# A nanobody against a PI3K/PI4K catalytic domain-containing protein

The target, a PI3K/PI4K catalytic domain-containing protein from Chloroflexota: MSVEQKSENVIDPPGLIAKQILESAEIISGGQLLLGSNSTFLVNLDADDGKIMRAIYKPKIGEKPLHDYPTQTLYRREYATYLMSRFLGWPNIPITVVREGPLGVGTLQSFINFDPNKNYFTLREKRLEELVVVALFDLVVNNGDRKGGHFLEDITGKIWSIDHGLTFHKDFKLRTVMFEYCGSSFPKELIDDIKNLAIQLESKDTQHKILADQISDVEIDALISRLLFIIENPEHPVLDPYIDVPWPLV

The starting binder, a 122-residue nanobody: QVQLAESGGGLVQAGGSLRLSCAASGRISDFWVMGWFRQAPGKERDFVAGILQSDGKTYYADSVKGRFTITRDNYKNTLYLQMDSLKPEDTAVYYCKGIGDFENLGIKGGVWGQGTLVTVSS

Structure prediction before any mutation:
């Protein structure tokens, strides 16, 4: 069997090319990646000339209903969260699109070759300063489920943030394992990025219009209010370790 | 390359039932996923139902949940769609699709059938 030949046929193209392949390429094979409460699949995309690009497919119809969120919206929230990372320039989130797949509409996200022995709890030991962008980002998007396994380190040492389905609730929902940042001030340059985004969203610019396709007007208003609050209070909130933590932790 | 052929379409009155079949020219156990899609006149093709070959888990669009049942017969290499309590809005050309498992090199790309017309009269 030519396992090495199959690995050599797997490509990791530059961002624009990767986005084009994610949006339009044929899904030519796939299978179950991990068992869990939501349907999550690894798929191969036809990148032409015998090359493939790997991606994670999460269909809308595979979402588990949650009482706090409208049904079958988590894929839109995942995509909106990716868009926010592009608007701010941080954190690293794998390229994500919404498209049709073999089980209907869902998200398709670039597959990251990652070290399975790394998660937040191992990364924080030496890379805590790098992870502050994720802690602030979770506050911005109101992430209700920041588990230790929602961090990937790829083969180059780059850290990726993943699994952002529980986001953009109008009411405060932050639940995180990242307690090291509680009470700490955020770097000024990150707050400056938030200021710039708030200006763009309040002016009803292109970024506002793009988000309005994914989340409700009420949720966008709440997002703007969160940005303004963070600008005025540029420190991580103090959290209750019995309430504001996800379960399970990893 | 495995080929898929749908049959069982036709005219039925609202409230009625039909069973669609999708016969494969090869082993359907070699697919990762098989499913049914439908295309109403002037509409885009929509997902109806799917089945994972590894464990038989099924998925249904909200519009058909509770009325349609997807099943498979790996010995006959046939996928089925039992359609009960049919409504005029179910009128469409129904397509069968299969996508190979990434560990199975015998099936490459998505495979579509030619379609079978279902018309539901009021």
């Amino acid at each position: 069997m030519s396992v090495e030949q199959k690995s050599e046929n797997v490509i990791d193209p530059p961002g624009l090319i990767a986005k084009q392949i994610l949006e339009s390429a044929e899904i030519i094979s796939g299978g179950q990646l991990l068992l869990g409460s939501n349907s999550t699949f690894l798929v191969n995309l036809d990148a032409d000339d015998g090359k493939i690009m790997r991606a994670i497919y999460k269909p809308k119809i595979g979402e588990k209903p949650l009482h706090d969120y409208p049904t079958q919206t988590l894929y839109r929230r995942e995509y909106a969260t990716y868009l926010m990372s592009r608007f701010l320039g941080w954190p690293n989130i794998p390229i994500t699109v919404v498209r049709e797949g073999p089980l209907g509409v869902g998200t398709l996200q670039s597959f990251i070759n990652f070290d399975p022995n790394k998660n937040y709890f191992t990364l924080r030991e030496k890379r805590l300063e790098e992870l502050v962008v994720v802690a602030l980002f979770d506050l911005v998007v109101n992430n209700g489920d920041r588990k230790g396994g929602h961090f990937l380190e790829d083969i180059t040492g780059k850290i990726w943030s993943i699994d952002h389905g529980l986001t953009f609730h109008k009411d405060f929902k932050l639940r995180t394992v990242m307690f090291e940042y509680c009470g700490s001030s955020f770097p000024k340059e990150l707050i400056d990025d938030i200021k710039n985004l708030a200006i763009q969203l309040e002016s009803k610019d292109t970024q506002h219009k793009i988000l309005a396709d994914q989340i409700s007007d009420v949720e966008i208003d709440a997002l703007i209010s969160r940005l303004l609050f963070i600008i005025e209070n540029p420190e991580h909130p103090v959290l209750d370790p019995y309430i504001d933590v996800p379960w399970p932790l990893v | 390359q495995v080929q898929l052929a749908e049959s069982g379409g036709g005219l039925v009155q609202a409230g009625g039932s039909l069973r669609l079949s999708c016969a494969a020219s090869g082993r359907i156990s070699d697919f990762w996923v098989m499913g049914w899609f439908r295309q109403a006149p002037g509409k885009e093709r929509d997902f109806v139902a799917g089945i994972l070959q590894s464990d038989g888990k099924t998925y249904y669009a909200d519009s058909v949940k509770g009325r349609f049942t997807i099943t498979r017969d790996n010995y006959k290499n046939t996928l089925y769609l039992q359609m009960d309590s049919l409504k005029p809005e179910d009128t469409a050309v129904y397509y069968c699709k299969g996508i190979g498992d990434f560990e199975n090199l015998g099936i490459k790309g998505g495979v579509w059938g030619q379609g079978t017309l279902v018309t539901v009269s009021s």

The site comprised the target's stretch from Glu26 to Gln32, the strand around Phe41, helical Ile61 and Gly62, and the loop bearing Pro102 and Leu103. Numbering is sequential along each chain and follows no antibody scheme. All structures and binding effects were computed from models, and none was measured. Each trial mutated the template, meaning the best design so far.

## CDR1 and CDR2 beside the target's loop

Trial 1 examined Trp32Met in CDR1 with Tyr59Leu in CDR2. Predicted binding was greatly diminished. In the template, Trp32 lay against target Ser29, Gly30, Gly31, Phe41, Val43 and Pro102, while Tyr59 hydrogen-bonded to target Ser39 and rested on Ile61, Gly62 and Leu103. The mutant could not be placed reliably, so the cost of losing each ring could not be separated.

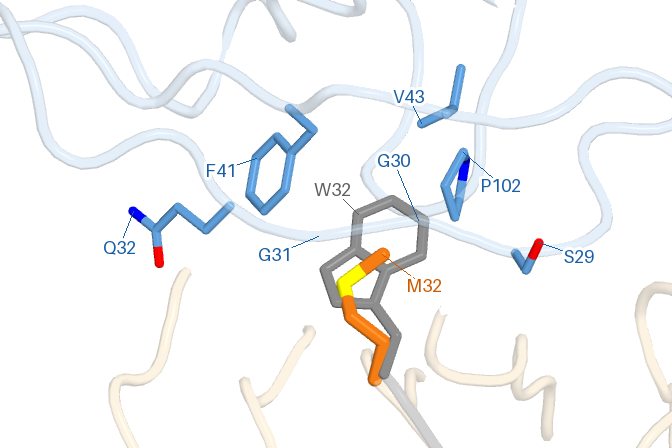
Trp32Met near target Gly30, Phe41 and Pro102, with the old side chain gray, the new one orange and target residues blue. Only one of the repeated predictions is pictured each time, with dashes for its possible hydrogen bonds; the description keeps to bonds found in a majority of the models.

When Gly50Leu was introduced into CDR2 in trial 2, predicted binding declined sharply. Gly50 had only grazed target Leu103, and the leucine variant had no dependable pose. There was probably too little room for a bulky side chain beside the target's loop.

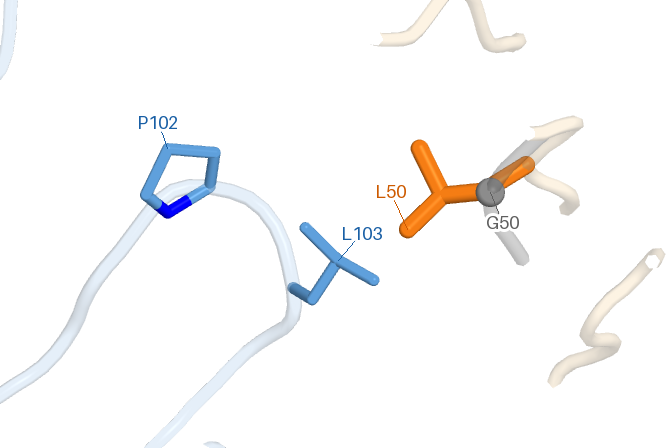
Gly50Leu beside target Pro102 and Leu103.

## CDR3 along the target's strand

In trial 3, the CDR3 mutation Asp101Asn raised predicted affinity and entered the template. Both residues merely brushed target Ser29 and Gly30, so contacts did not explain the gain. Removing a negative charge while keeping the shape may have helped.

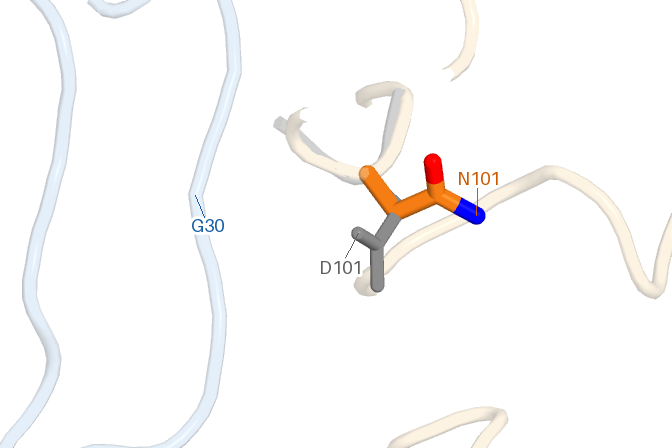
Asp101Asn near target Gly30.

Leu52Phe in CDR2 with Gly100His in CDR3, in trial 4, strongly disfavored modelled binding. Leu52 had leaned on target Phe41, and Gly100 had made a backbone hydrogen bond with target Gly30. No convincing complex emerged, and either new ring might have crowded the interface.

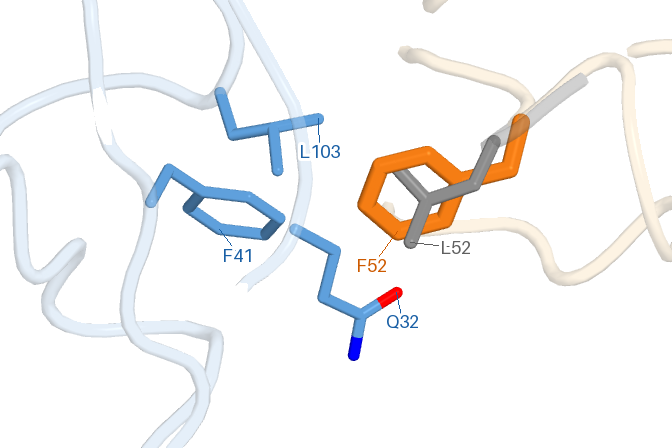
Leu52Phe near target Gln32, Phe41 and Leu103.

Trial 5 examined Gly100Pro with Glu103Asn, both in CDR3. Predicted binding was enhanced, and both were carried forward. Pro100 kept the backbone bond to target Gly30 and added packing against Ser29, while binder position 103 had no lasting contact before or after. The binder's Phe102 gained a backbone bond to Gly30 but drew away from target Ser29, Val43 and Asn44. Proline may have stiffened the loop usefully, although the removal of another negative charge could also have contributed.

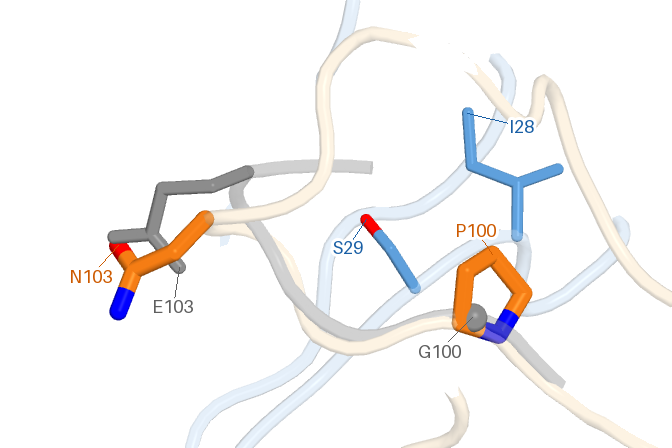
Gly100Pro and Glu103Asn, shown with target Ile28 and Ser29.

## The CDR2 face

When Lys57Arg was introduced in trial 6, predicted binding held about steady, and the template was retained. Lysine had scarcely reached target Ser39, whereas arginine hydrogen-bonded to target Gln32 and the backbone of Asn38, against which it also packed. Framework Phe47, however, lost contact with target Ile61. Added hydrogen bonds thus brought no evident net benefit.

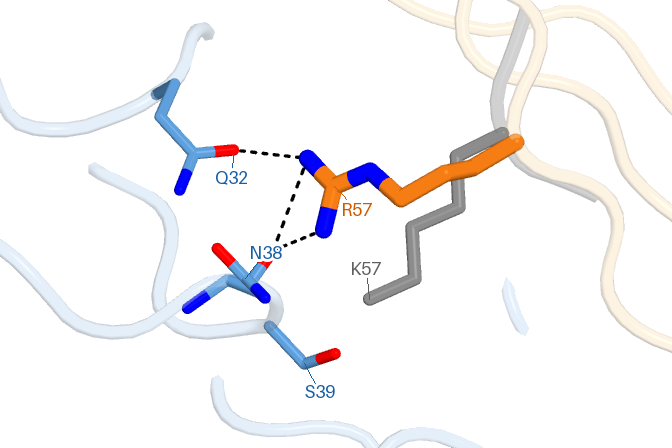
Lys57Arg near target Gln32, Asn38 and Ser39.

In trial 7, Gly50Asn with Tyr59Asp lowered predicted affinity substantially. Asn50 hydrogen-bonded to the backbone of target Pro102, and Asp59 to that of Gly104. Position 59 still touched target Leu103 but lost Ser39, Ile61 and Gly62. Framework Phe37 and Phe47 both left target Pro102, and Phe47 also left Ile61. Despite new packing by binder Trp32 and Leu52, the polar bonds seemed a poor exchange for the lost aromatic contacts.

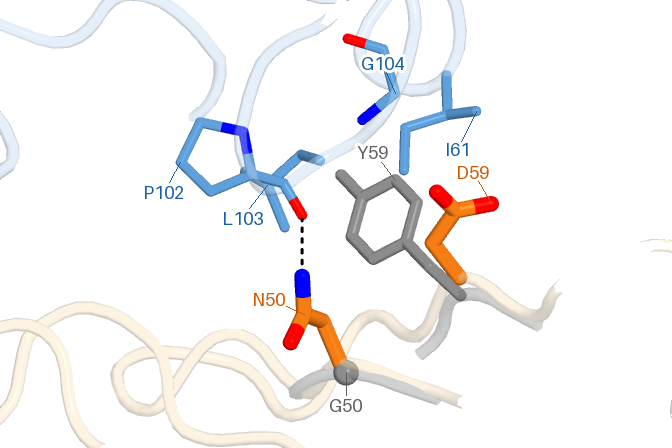
Tyr59Asp and Gly50Asn near target Ile61, Pro102, Leu103 and Gly104, with the old binder laid onto the new pose.

Tyr59Gln with the CDR3 mutation Asn101Tyr, in trial 8, heavily disfavored predicted binding. Gln59 still met target Ile61 and Leu103 but lost Gly62 and the hydrogen bond to Ser39. Tyr101 only skimmed the target, as asparagine had, and binder Gly110 gained a backbone bond to target Ile28. The lost contacts pointed to position 59, without proving it responsible.

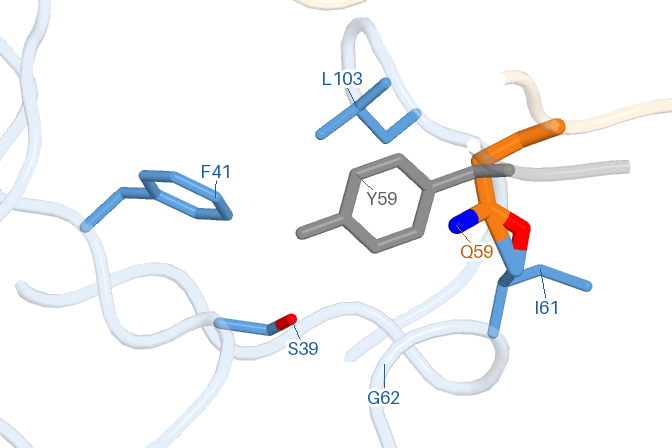
Tyr59Gln near target Ser39, Ile61, Gly62 and Leu103.

Trial 9 examined Leu52Phe with Lys57Ser. Predicted binding was severely diminished, and no trustworthy pose was found. Since Lys57 had hardly touched the target, suspicion fell on the larger ring beside target Phe41. Phe52 had now appeared in two poor variants, though never alone.

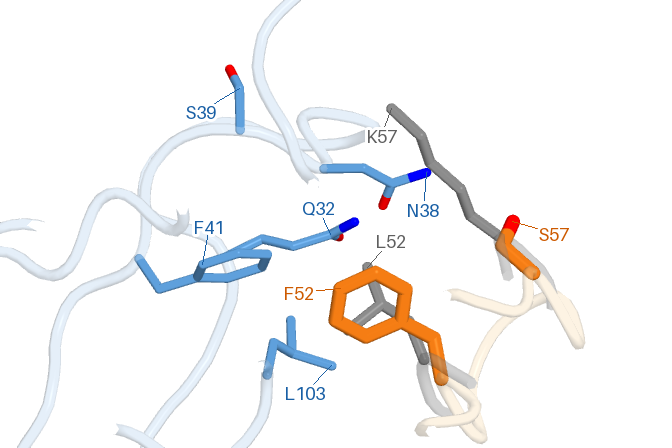
Leu52Phe and Lys57Ser near target Asn38, Ser39 and Phe41.

## The base of CDR3 and its surroundings

When Val33Phe in CDR1 and Pro100Thr were introduced in trial 10, predicted binding fell steeply. Val33 had nestled against target Pro102 and Leu103, and Pro100 against Ser29. The mutant's placement was uncertain; crowding at position 33 and a looser CDR3 were both plausible causes.

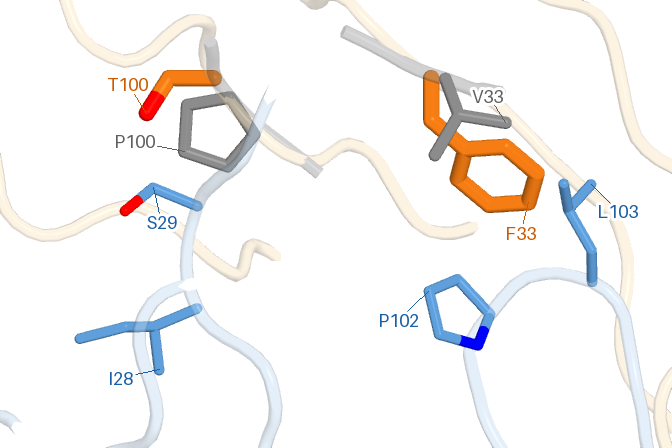
Pro100Thr and Val33Phe near target Ile28, Ser29, Pro102 and Leu103.

In trial 11, Ser54Asn in CDR2 with Pro100Ala and Gly110Thr in CDR3 lowered predicted affinity greatly. Position 54 remained at the fringe of target Gln32. Ala100 kept the backbone bond to target Gly30 but lost the packing on Ser29. Thr110 formed hydrogen bonds with target Glu26 and the Ile27 backbone, where glycine had made only slight contact, and binder Phe102 reached target Asn44. These additions evidently did not offset the cost of the combination.

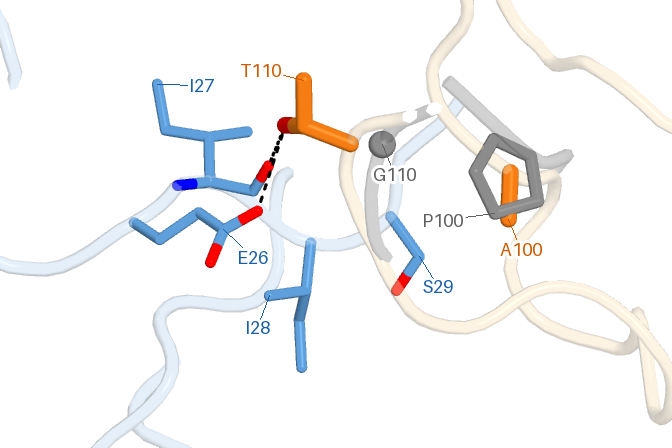
Pro100Ala and Gly110Thr along target Glu26 to Ser29.

Pro100Glu alone, in trial 12, strongly disfavored modelled binding. The backbone bond to target Gly30 again survived, while the packing on Ser29 disappeared. This isolated a preference for proline over glutamate, perhaps reflecting the ring's compact fit and rigidity or the cost of an added charge.

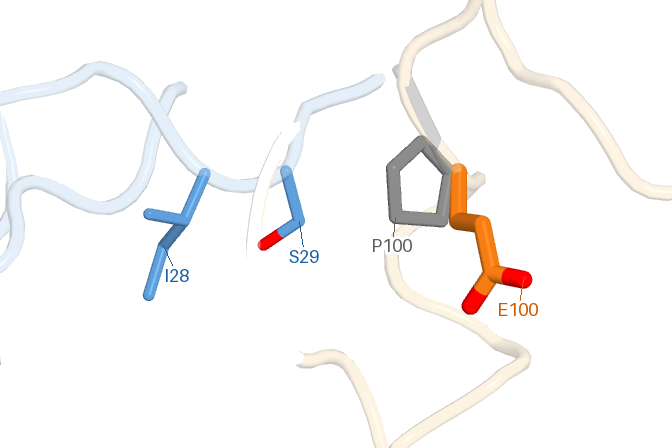
Pro100Glu beside target Ile28 and Ser29.

Trial 13 examined Ile99Leu. Predicted binding was essentially unaffected, and isoleucine stayed. Leucine kept the contacts with target Ser29 and Pro102 and added Ile27 and Ile28, but binder Trp32 lost Ser29 and Phe47 lost Pro102. The gains and losses appeared to balance.

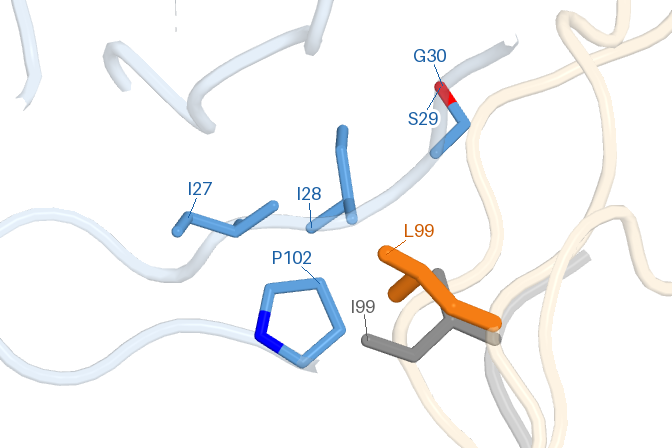
Ile99Leu among target Ile27, Ile28, Ser29 and Pro102.

## The aromatic positions and the CDR3 loop

When Leu52Lys, Tyr59Leu and Phe102Leu were introduced in trial 14, predicted binding declined sharply. Lys52 kept target Phe41 and added Leu103, and Leu102 preserved the phenylalanine's contacts and added Ser29. Leu59, however, lost target Ser39 and Gly62. As in trial 7, the framework phenylalanines let go of target Pro102 and Ile61. Gains elsewhere, including a salt bridge from binder Lys97 to target Glu26, did not compensate.

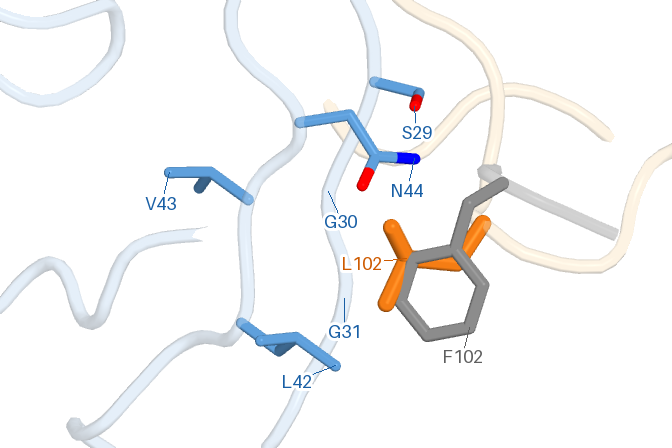
Phe102Leu near target Ser29, Gly30, Gly31 and Leu42.

In trial 15, Trp32Val with Phe102Thr lowered predicted affinity considerably. Of the tryptophan's broad footprint, valine kept only target Gly31. Thr102 retained the backbone bond to target Gly30 and touched Ser29 but lost Gly31 and Leu42, while binder Phe47 lost target Pro102. Glycines leave a strand's backbone exposed, and flat rings probably covered it better than these short, branched side chains.

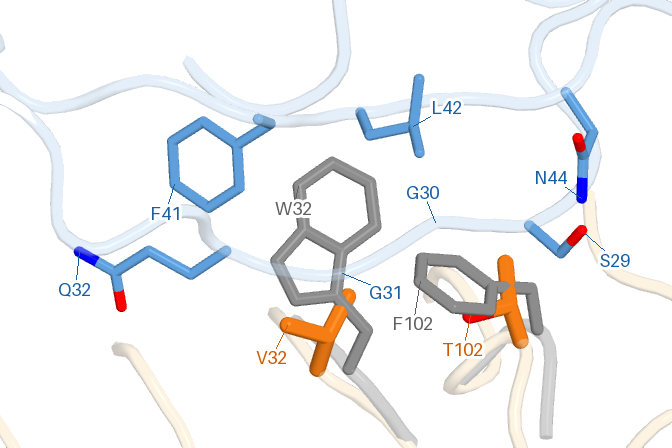
Trp32Val and Phe102Thr near target Gly30, Gly31, Phe41 and Leu42.

Tyr59Thr alone, in trial 16, strongly disfavored predicted binding. Threonine still touched target Ile61 and Leu103 but lost Gly62 and the bond to Ser39, despite having its own hydroxyl. Tyrosine therefore seemed to supply both a broad surface and the length to reach Ser39, consistent with every other replacement tried there.

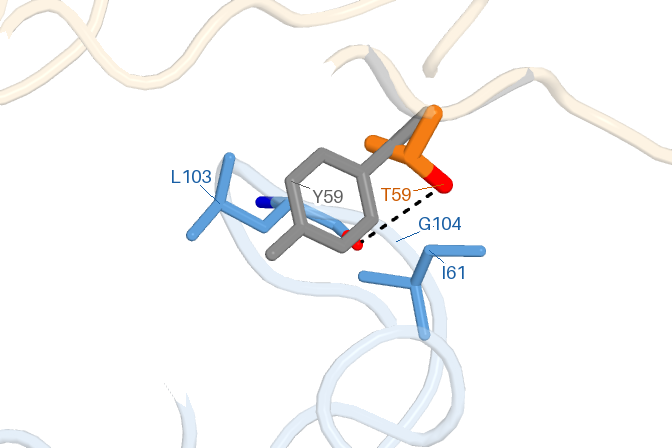
Tyr59Thr near target Ile61, Leu103 and Gly104, with the old binder laid onto the new pose.

Trial 17 examined Ile99Val, Asn104Ser and Leu105Pro, all in CDR3. Predicted binding was enhanced, and all three were kept. Val99 still lay against target Ser29 and Pro102, while binder positions 104 and 105 had no persistent contacts before or after. Binder Phe102 gave up its backbone bond to target Gly30 but regained packing on Ser29, Val43 and Asn44. A subtly reshaped loop may have seated the ring better, though no single mutation could be credited.

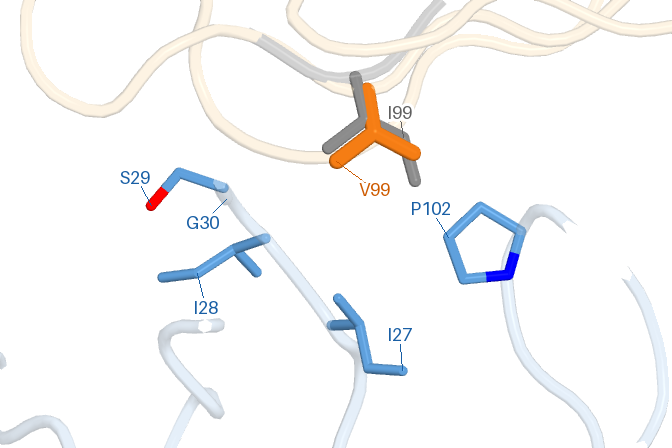
Ile99Val among target Ile27, Ile28, Ser29 and Pro102.

## The assembled interface

The best design overall came from trial 17: QVQLAESGGGLVQAGGSLRLSCAASGRISDFWVMGWFRQAPGKERDFVAGILQSDGKTYYADSVKGRFTITRDNYKNTLYLQMDSLKPEDTAVYYCKGVPNFNSPGIKGGVWGQGTLVTVSS

It carried Ile99Val, Gly100Pro, Asp101Asn, Glu103Asn, Asn104Ser and Leu105Pro, all in CDR3. Its interface was modelled with confidence, and it was predicted to bind far better than the starting nanobody.

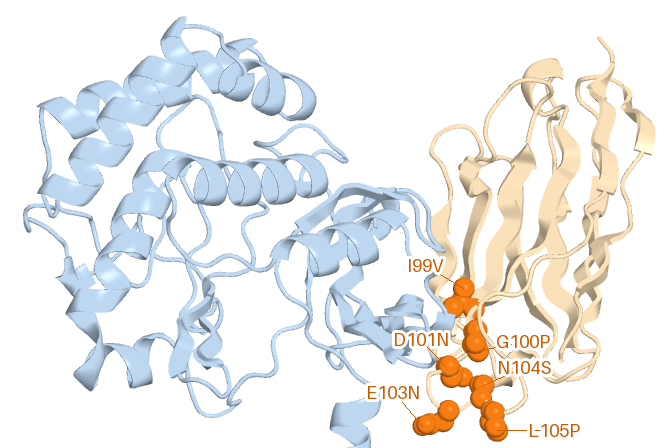
The final complex, with the target pale blue, the binder pale orange and side chains that differ from the start as orange spheres.

## What the target wants from a binder

The predictions favored broad aromatic side chains at three binder positions: Trp32 over the target's glycine-rich strand and Phe41, Phe102 across that strand and Leu42 to Asn44, and Tyr59 spanning Ser39, Ile61, Gly62 and Leu103. Only the tyrosine was tested by a single mutation. Around the target's Pro102 loop, the favored designs kept Gly50, compact Val33, and framework Phe37 and Phe47, with Leu52 against target Phe41.

In CDR3, the predictions favored an aliphatic residue at 99, proline at 100 with its backbone bonded to target Gly30, and neutral asparagine over aspartate at 101. They weighed against bulk at 50, glutamate at 100, smaller replacements for the aromatics and, less certainly, rings at 33 or 52. Extra hydrogen bonds were not predicted to pay when they came at the expense of existing packing.